The target was an SHSP (small heat shock protein) domain-containing protein from Cylicocyclus nassatus, possibly represented by a single domain. Its site comprised two strands and a short helix, and the binder was a 112-residue nanobody.

Target sequence: MAKIVNDDSKLSISLNVKQFKPEELSVNLDGRTLKIEGKQEIKEENAYTVRTFVRQWRLPKKVDVEQLKSTLTEDGHLAVDAPKISKKTSTPRSIEIQKTAPPKENEKLNEH

Starting nanobody: EVQLVESGGGLVQAGGSLRLSCVASGISSGLFHMAWYRQPPGNERDWVATIFGNLPIYADSVKGRFTVSRDNAKNTLYLQMNSLEPEDTATYYCWDERNDIWGQGTLVTVSS

Predicted complex (target, then binder):
């Protein structure tokens, strides 16, 4: 089950992969498509088990995929983190500033 | 047939940086499923980072400080280590998962 934090500054995706060793996991980014895979082979005397998963997300445009980082925590969570792009360049337009900041409540201590 | 040689270790003060290299020979089609491990003095080998897909996965202990990269034209895997701490003191090994081959290691000593 994936836990996702998607706020104004960052995207964070966390997967519980405790059953998998680091060498059994992969993270691939193709354009804006993030794919996380696990493959595990368990050989026993009379049995052979393959366990796999694939999880895939399309990352929003605001996510800076060039800064995407993956870590595996000691408690078995694979975390993928990326910041969001805060500004874009556009042709300037005149924008009239028509409002003043409202007074902050803390600035009027004890007025009422 | 496949051989891995690490280099770039040495003595560095805390807060410093080192770049380790792992040169692979006998590989016919580039680097696959590579990892960095380290063995602190008197301890077992610990996983540091894996590159199984096109993005590396890092151990939590090195998050944000270490960067894995590779140059397939030179058959070389790199570990850029920044903000080094005395706890990073270890012999660093590269590992080729597909061939189960280890390098001989390069010693990193971080002094306080």

All structures and binding effects described here were computed, not measured. Numbering is sequential along each chain and follows no antibody scheme. Every change was made in the binder, on the best design so far (the parent).

Initially, the binder's CDR2 paired backbone to backbone with both strands: N54 and L55 with target V27, and Y58 with target S70 and L72. Framework W47 rested against target P22 and L72, and CDR3 W95 against target E23.

Round 1 introduced P56V in CDR2, where the proline only grazed target S70. Compared with the parent, it produced far looser predicted binding. No reliable pose emerged, suggesting that proline contributed by shaping the backbone.

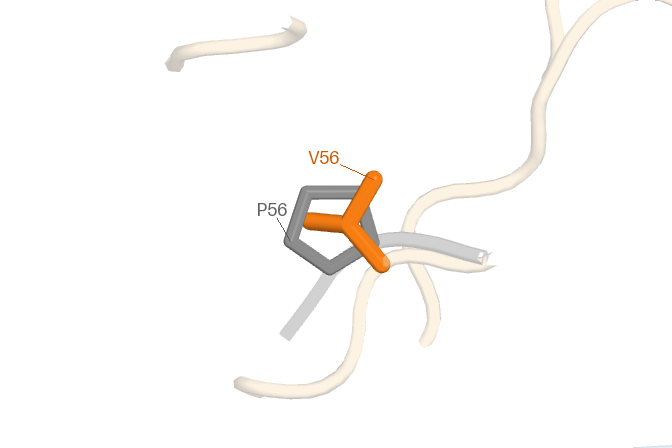
P56V overlaid on the parent's pose, with the old side chain gray and the new orange; target residues, blue in close-ups, are too distant to appear. The close-ups each come from a single predicted structure, whose polar contacts are dashed; the text counts only contacts that most of the models share.

Round 2 combined F52L and I57R in CDR2. Both original residues lay against target L25 and S26, and I57 also met V27, T71 and L78. The variant greatly underperformed the parent in the prediction and could not be placed confidently. Burying arginine among nonpolar residues was a likely cause, although F52L may have contributed.

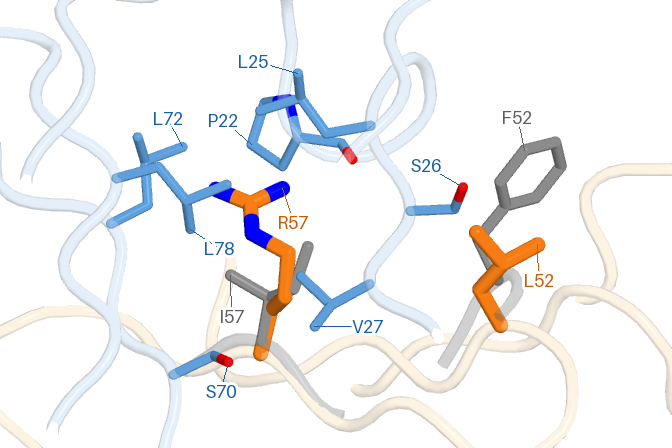
F52L and I57R overlaid on the parent's pose, near target L25, S26, V27 and L78.

Round 3 made D100N at a CDR3 position lacking steady target contact. If tested, it was expected to come out ahead of the parent, and it was carried forward. N100 made no steady contact either, so the interface did not explain the gain.

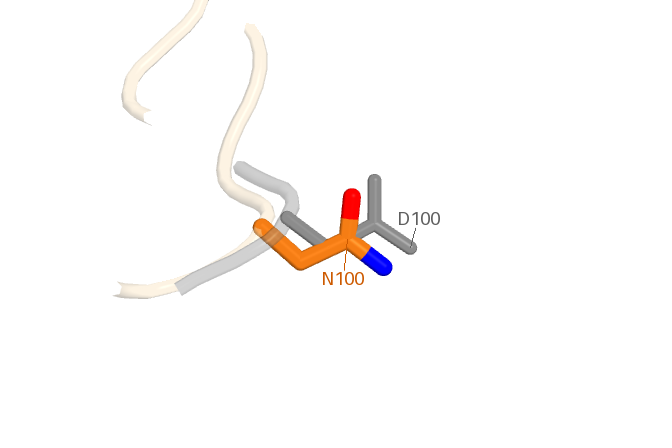
D100N, with no target residue near enough to draw.

Round 4 applied Y58P to the residue whose backbone bonded to target S70 and L72. This sequence was predicted to bind much more loosely and had no dependable pose. Proline lacks an amide hydrogen, which probably disrupted the strand pairing.

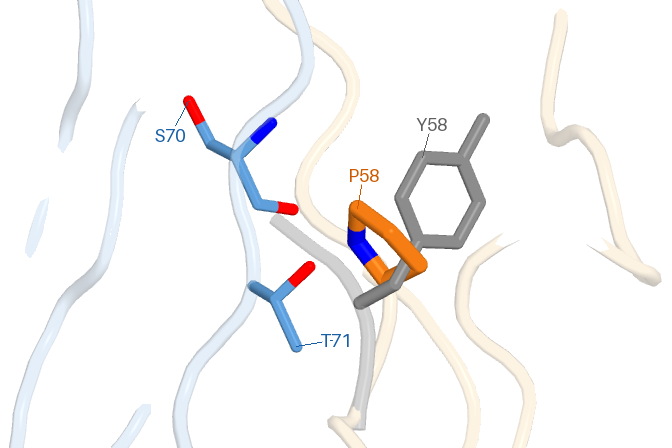
Y58P overlaid on the parent's pose, beside target S70 and T71.

Round 5 replaced the proline bordering target S70 through P56H. The change sharply decreased predicted affinity, leaving the pose unresolved. As with valine, loss of the ring's backbone constraint was a plausible cause.

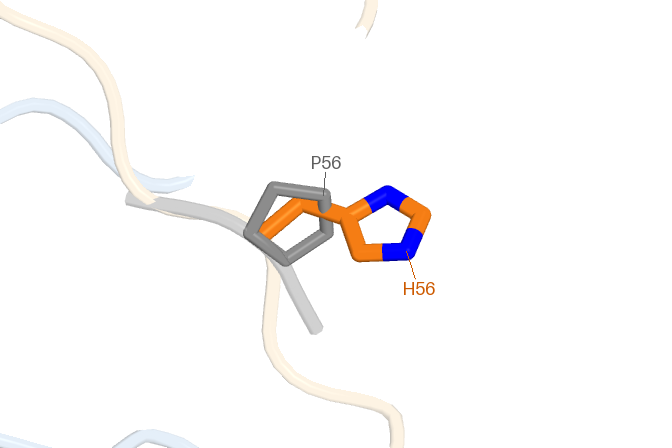
P56H overlaid on the parent's pose, with no target residue in range.

Round 6 paired S28T, at a CDR1 position without steady contact, with Y58D, whose tyrosine shared backbone bonds with target S70 and L72. The pair produced tighter modelled binding and entered the parent. T28 stayed off the interface and D58 kept the backbone bonds, while I57 lost packing against target S26, S70 and T71. The aromatic ring appeared dispensable, but the contacts did not account for the gain, and neither change could be credited alone.

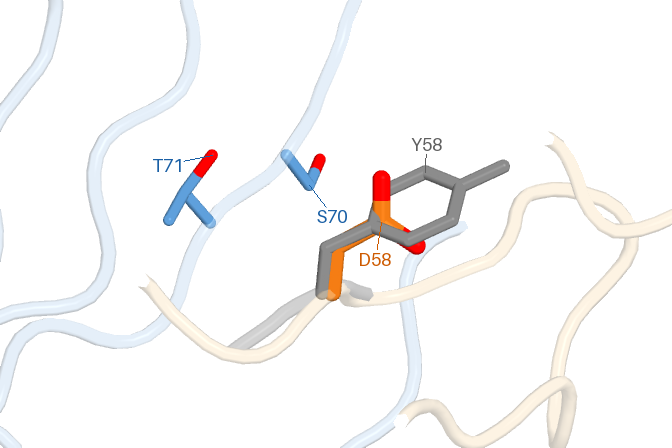
Y58D beside target S70 and T71.

Round 7 introduced N54R and A59G. N54 had hydrogen-bonded with target V27, N28 and the L29 backbone, while A59 skimmed target T71 and L72. The binder bearing both was computed to fall far short of the parent, with no trustworthy pose. Losing asparagine's bond to L29, or loosening the strand with glycine, could have been responsible.

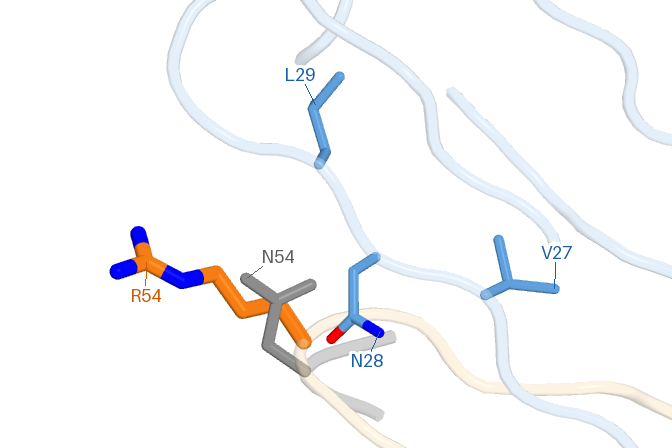
N54R beside target V27, N28 and L29.

Round 8 made D58N, at the position paired with target S70 and L72. It was expected to finish far behind the parent if tested, and its placement was uncertain. Because the two side chains are similar in shape, charge may have mattered, although neutral tyrosine had been tolerated and the backbone contacts offered no explanation.

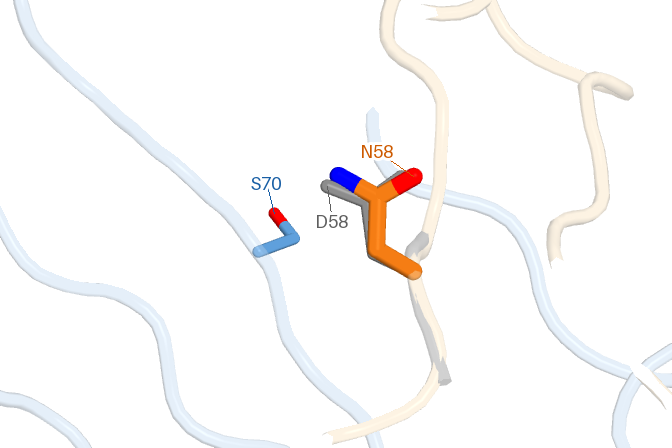
D58N beside target S70.

Round 9 combined N54I and D58T, altering residues bonded to target V27 through L29 and to target S70 and L72, respectively. The sequence bound far more loosely in the model and found no convincing pose. Isoleucine cannot form side-chain hydrogen bonds and threonine removed a charge, so either might have been costly.

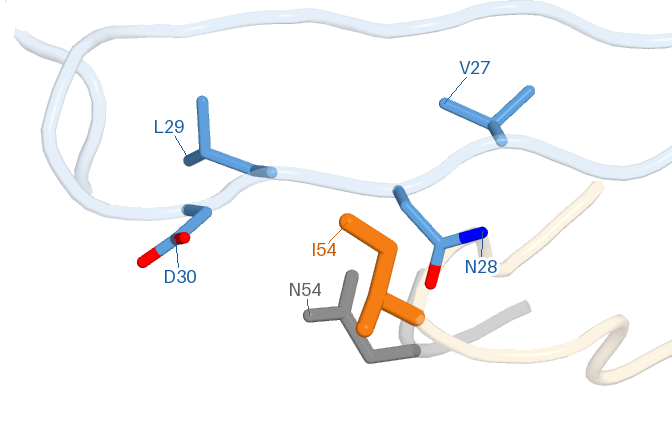
N54I overlaid on the parent's pose, near target V27 through D30.

Round 10 introduced N54Y and P56E, replacing the asparagine along target V27 through L29 and the proline near target S70. Together they greatly decreased predicted affinity. No pose was well supported, perhaps because a short polar anchor and a backbone constraint disappeared together.

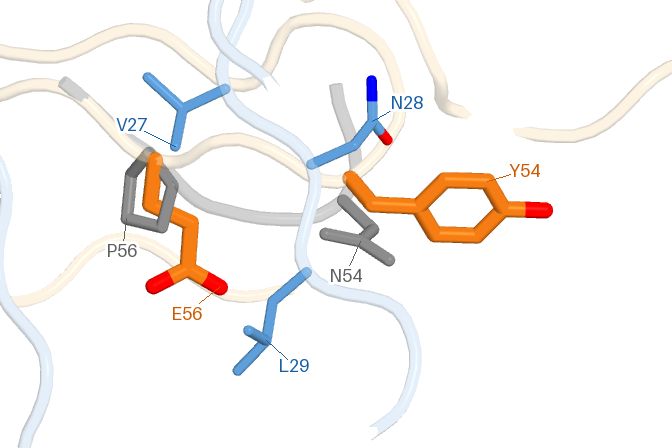
N54Y and P56E overlaid on the parent's pose, near target V27, N28 and L29.

Round 11 paired F52N with E97K in CDR3. In this parent F52 lay against target E23 and S26, and E97 had no persistent contact. The changes produced tighter predicted binding, and both were retained. N52 still met S26 and added hydrogen bonds to the target backbone at E23 and L25, while K97 lay against E23 and bonded to its backbone. The new bonds and the charge reversal near an acidic residue probably helped, though their shares were not separated.

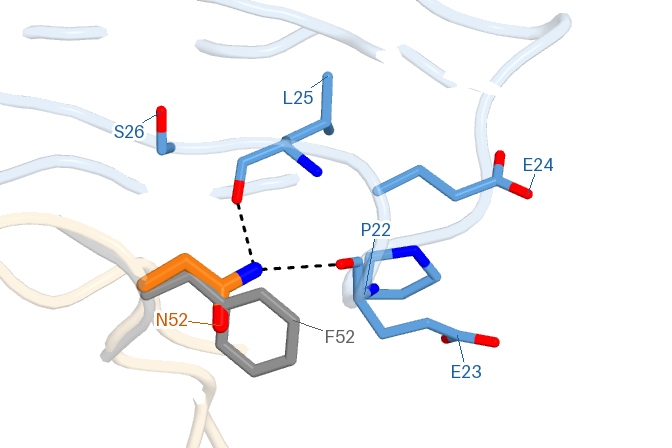
F52N beside target P22 through S26.

Round 12 applied P56L and D58S, where proline brushed target S70 and aspartate paired with S70 and L72. This binder was predicted to underperform the parent by a wide margin. Both new residues kept those contacts, and only the packing of framework D60 against target T71 was lost. So small a difference explained little, and altered backbone preferences may have mattered more.

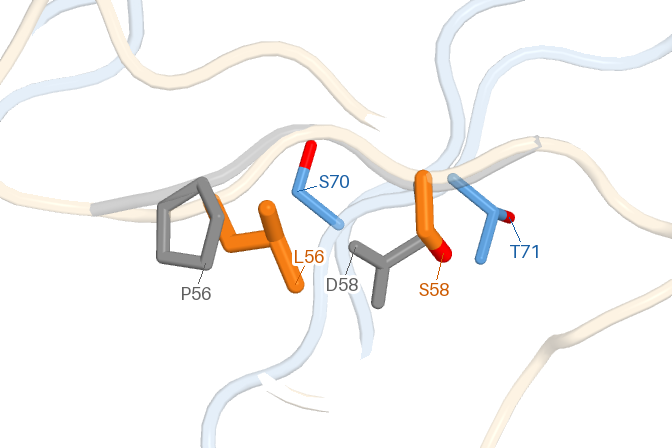
P56L and D58S beside target S70 and T71.

Round 13 combined I57Q and K97H. I57 had nestled among target L25, V27, L72 and L78, and K97 had engaged target E23. In a test, the variant was expected to trail the parent badly. It had no reliable pose, plausibly because a polar amide suited the hydrophobic patch poorly, though histidine may also have weakened the E23 contact.

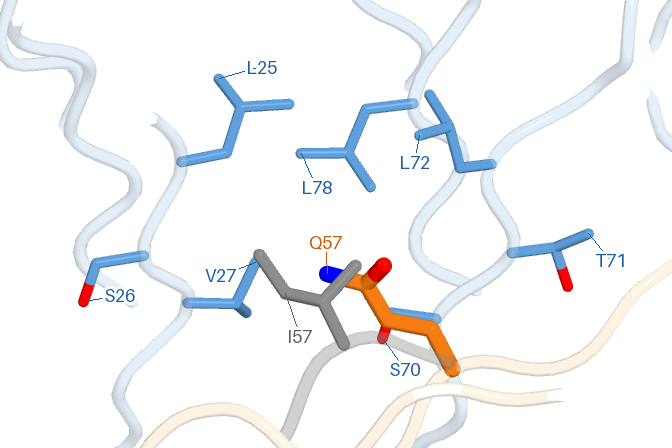
I57Q among target L25, V27, L72 and L78.

Round 14 made N52F and N54D, replacing asparagines that bonded to the target backbone at E23 and L25, and at V27 and L29, respectively. The sequence was predicted to bind far more loosely. D54 preserved its predecessor's contacts, but F52 merely leaned on E23. K97 lost its packing there, and L55 shifted from target L29 to L68. The missing hydrogen bonds at position 52 were a likely cost, possibly compounded by the new charge.

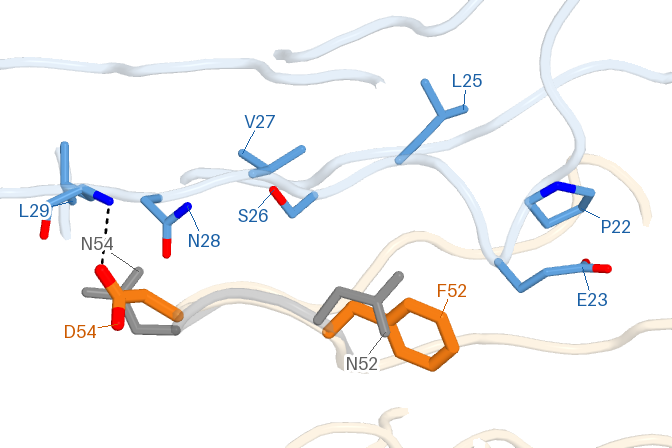
N52F and N54D near target E23 and L25 through L29.

Round 15 introduced N52Q, at the residue bonded to target E23 and L25, and I57L, within the hydrophobic patch. These changes markedly decreased computed affinity. Q52 kept the bonds, while L57 exchanged target V27 for S70 and T71. Binder Y37 gained a hydrogen bond to target E23, and D60 left target T71. The contacts did not clearly explain so large a loss, but exact side-chain length or branching may have been important.

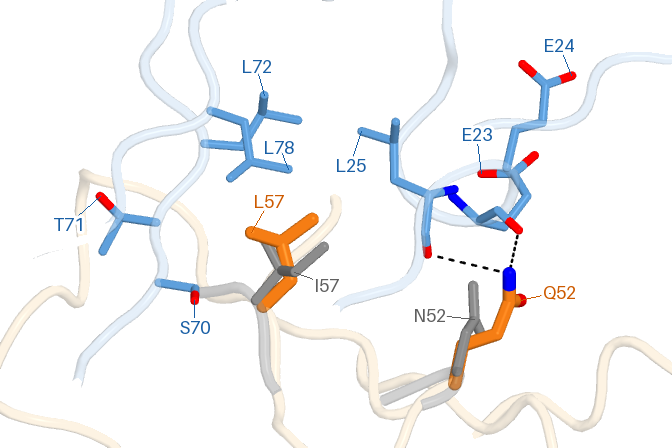
N52Q and I57L near target E23, L25, S70 through L72, and L78.

Round 16 paired N54R, alongside target V27 through L29, with D58E, alongside target S70 and L72. Relative to the parent, they produced looser predicted binding. Both residues kept their backbone bonds, but R54 neither bonded to L29 nor packed against N28. I57 also withdrew from target L72, and D60 from target T71. Longer side chains apparently fitted less well at one or both positions.

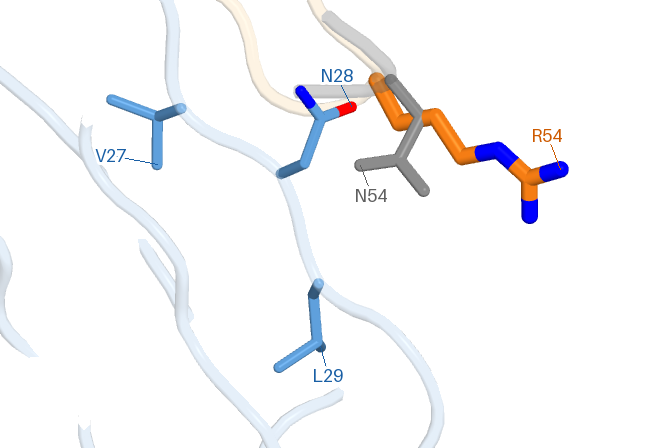
N54R alongside target V27, N28 and L29.

Round 17 combined N52K, at the residue bonded to target E23 and L25, with G53E, where glycine lightly met target S26 through N28. The binder underperformed the parent in the model. K52 retained only the S26 contact, and E53 pressed against target V27 and N28, close to target E37. Although binder H33 and N54 gained hydrogen bonds, N54 lost those made by its backbone. Crowding, repulsion from E37 and the lost N52 bonds were all possible causes.

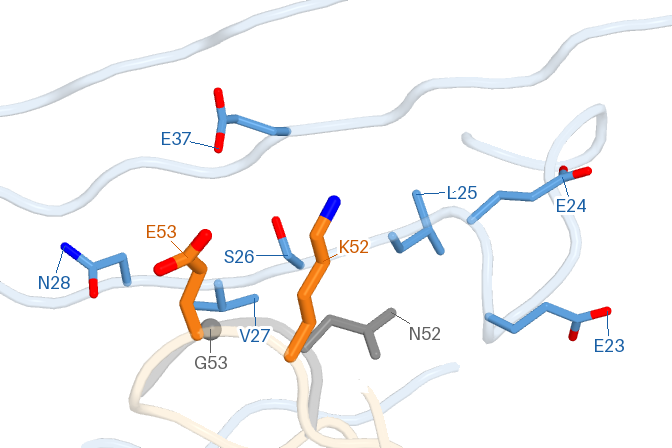
N52K and G53E near target E23 through N28 and E37.

Round 18 made T50I and P56T in CDR2. T50 had scarcely reached target P22, E23 and L25, and P56 had grazed target S70. If tested, the pair was expected to come out behind the parent. I50 packed against P22 and E23, while T56 remained marginal. Any benefit of the added packing may have been outweighed by losing proline.

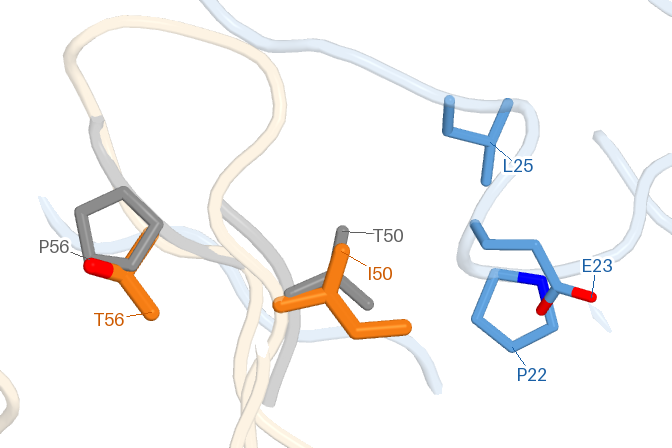
T50I and P56T with target P22, E23 and L25.

Round 19 introduced T50A, at that same lightly contacting threonine, and K97I, at the lysine bonded to target E23. The sequence was predicted to bind more loosely. A50 had no steady contact, and I97 touched E23 without the hydrogen bond, although binder Y37 gained one to E23. Loss of lysine's bond and charge was a reasonable explanation, but T50A could not be excluded.

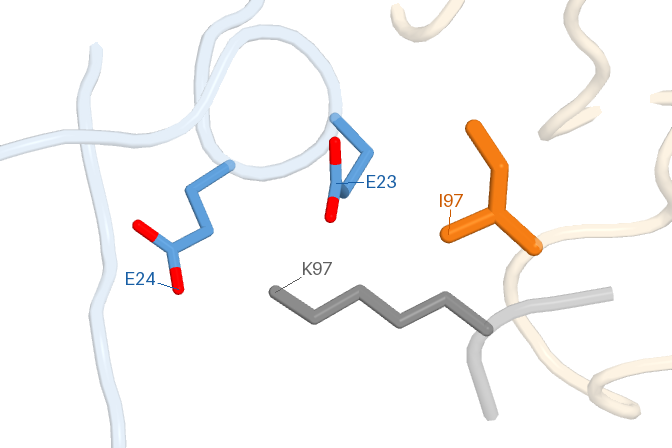
K97I beside target E23 and E24.

The best design was therefore that of round 11, carrying S28T, F52N, Y58D, E97K and D100N. It was predicted to bind far better than the starting nanobody, through a confidently modelled interface.

Final nanobody: EVQLVESGGGLVQAGGSLRLSCVASGITSGLFHMAWYRQPPGNERDWVATINGNLPIDADSVKGRFTVSRDNAKNTLYLQMNSLEPEDTATYYCWDKRNNIWGQGTLVTVSS

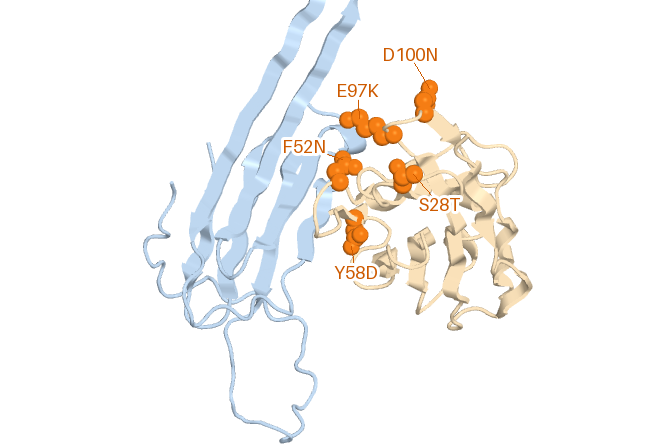
The final complex, with the target pale blue, the binder pale orange and side chains differing from the start as orange spheres.

Overall, the predictions favored a CDR2 that paired with both target strands through the backbones of N54, L55 and D58, with L55 against target V27 and L29 and I57 filling the patch formed by target L25, V27, L72 and L78. Short amides at binder positions 52 and 54 suited the exposed target backbone, and lysine at 97 suited target E23, with W47 and W95 providing flanking packing. Aspartate was preferred to asparagine at 58, and the reverse at 100, for reasons the contacts did not reveal. Every variant lacking P56 fared worse despite its slight contact, suggesting that backbone shape deserved as much care as packing. The predictions also argued against proline at 58 and, on the evidence of paired changes only, against polar residues at 57, an acidic residue at 53, and replacing either asparagine at 52 or 54.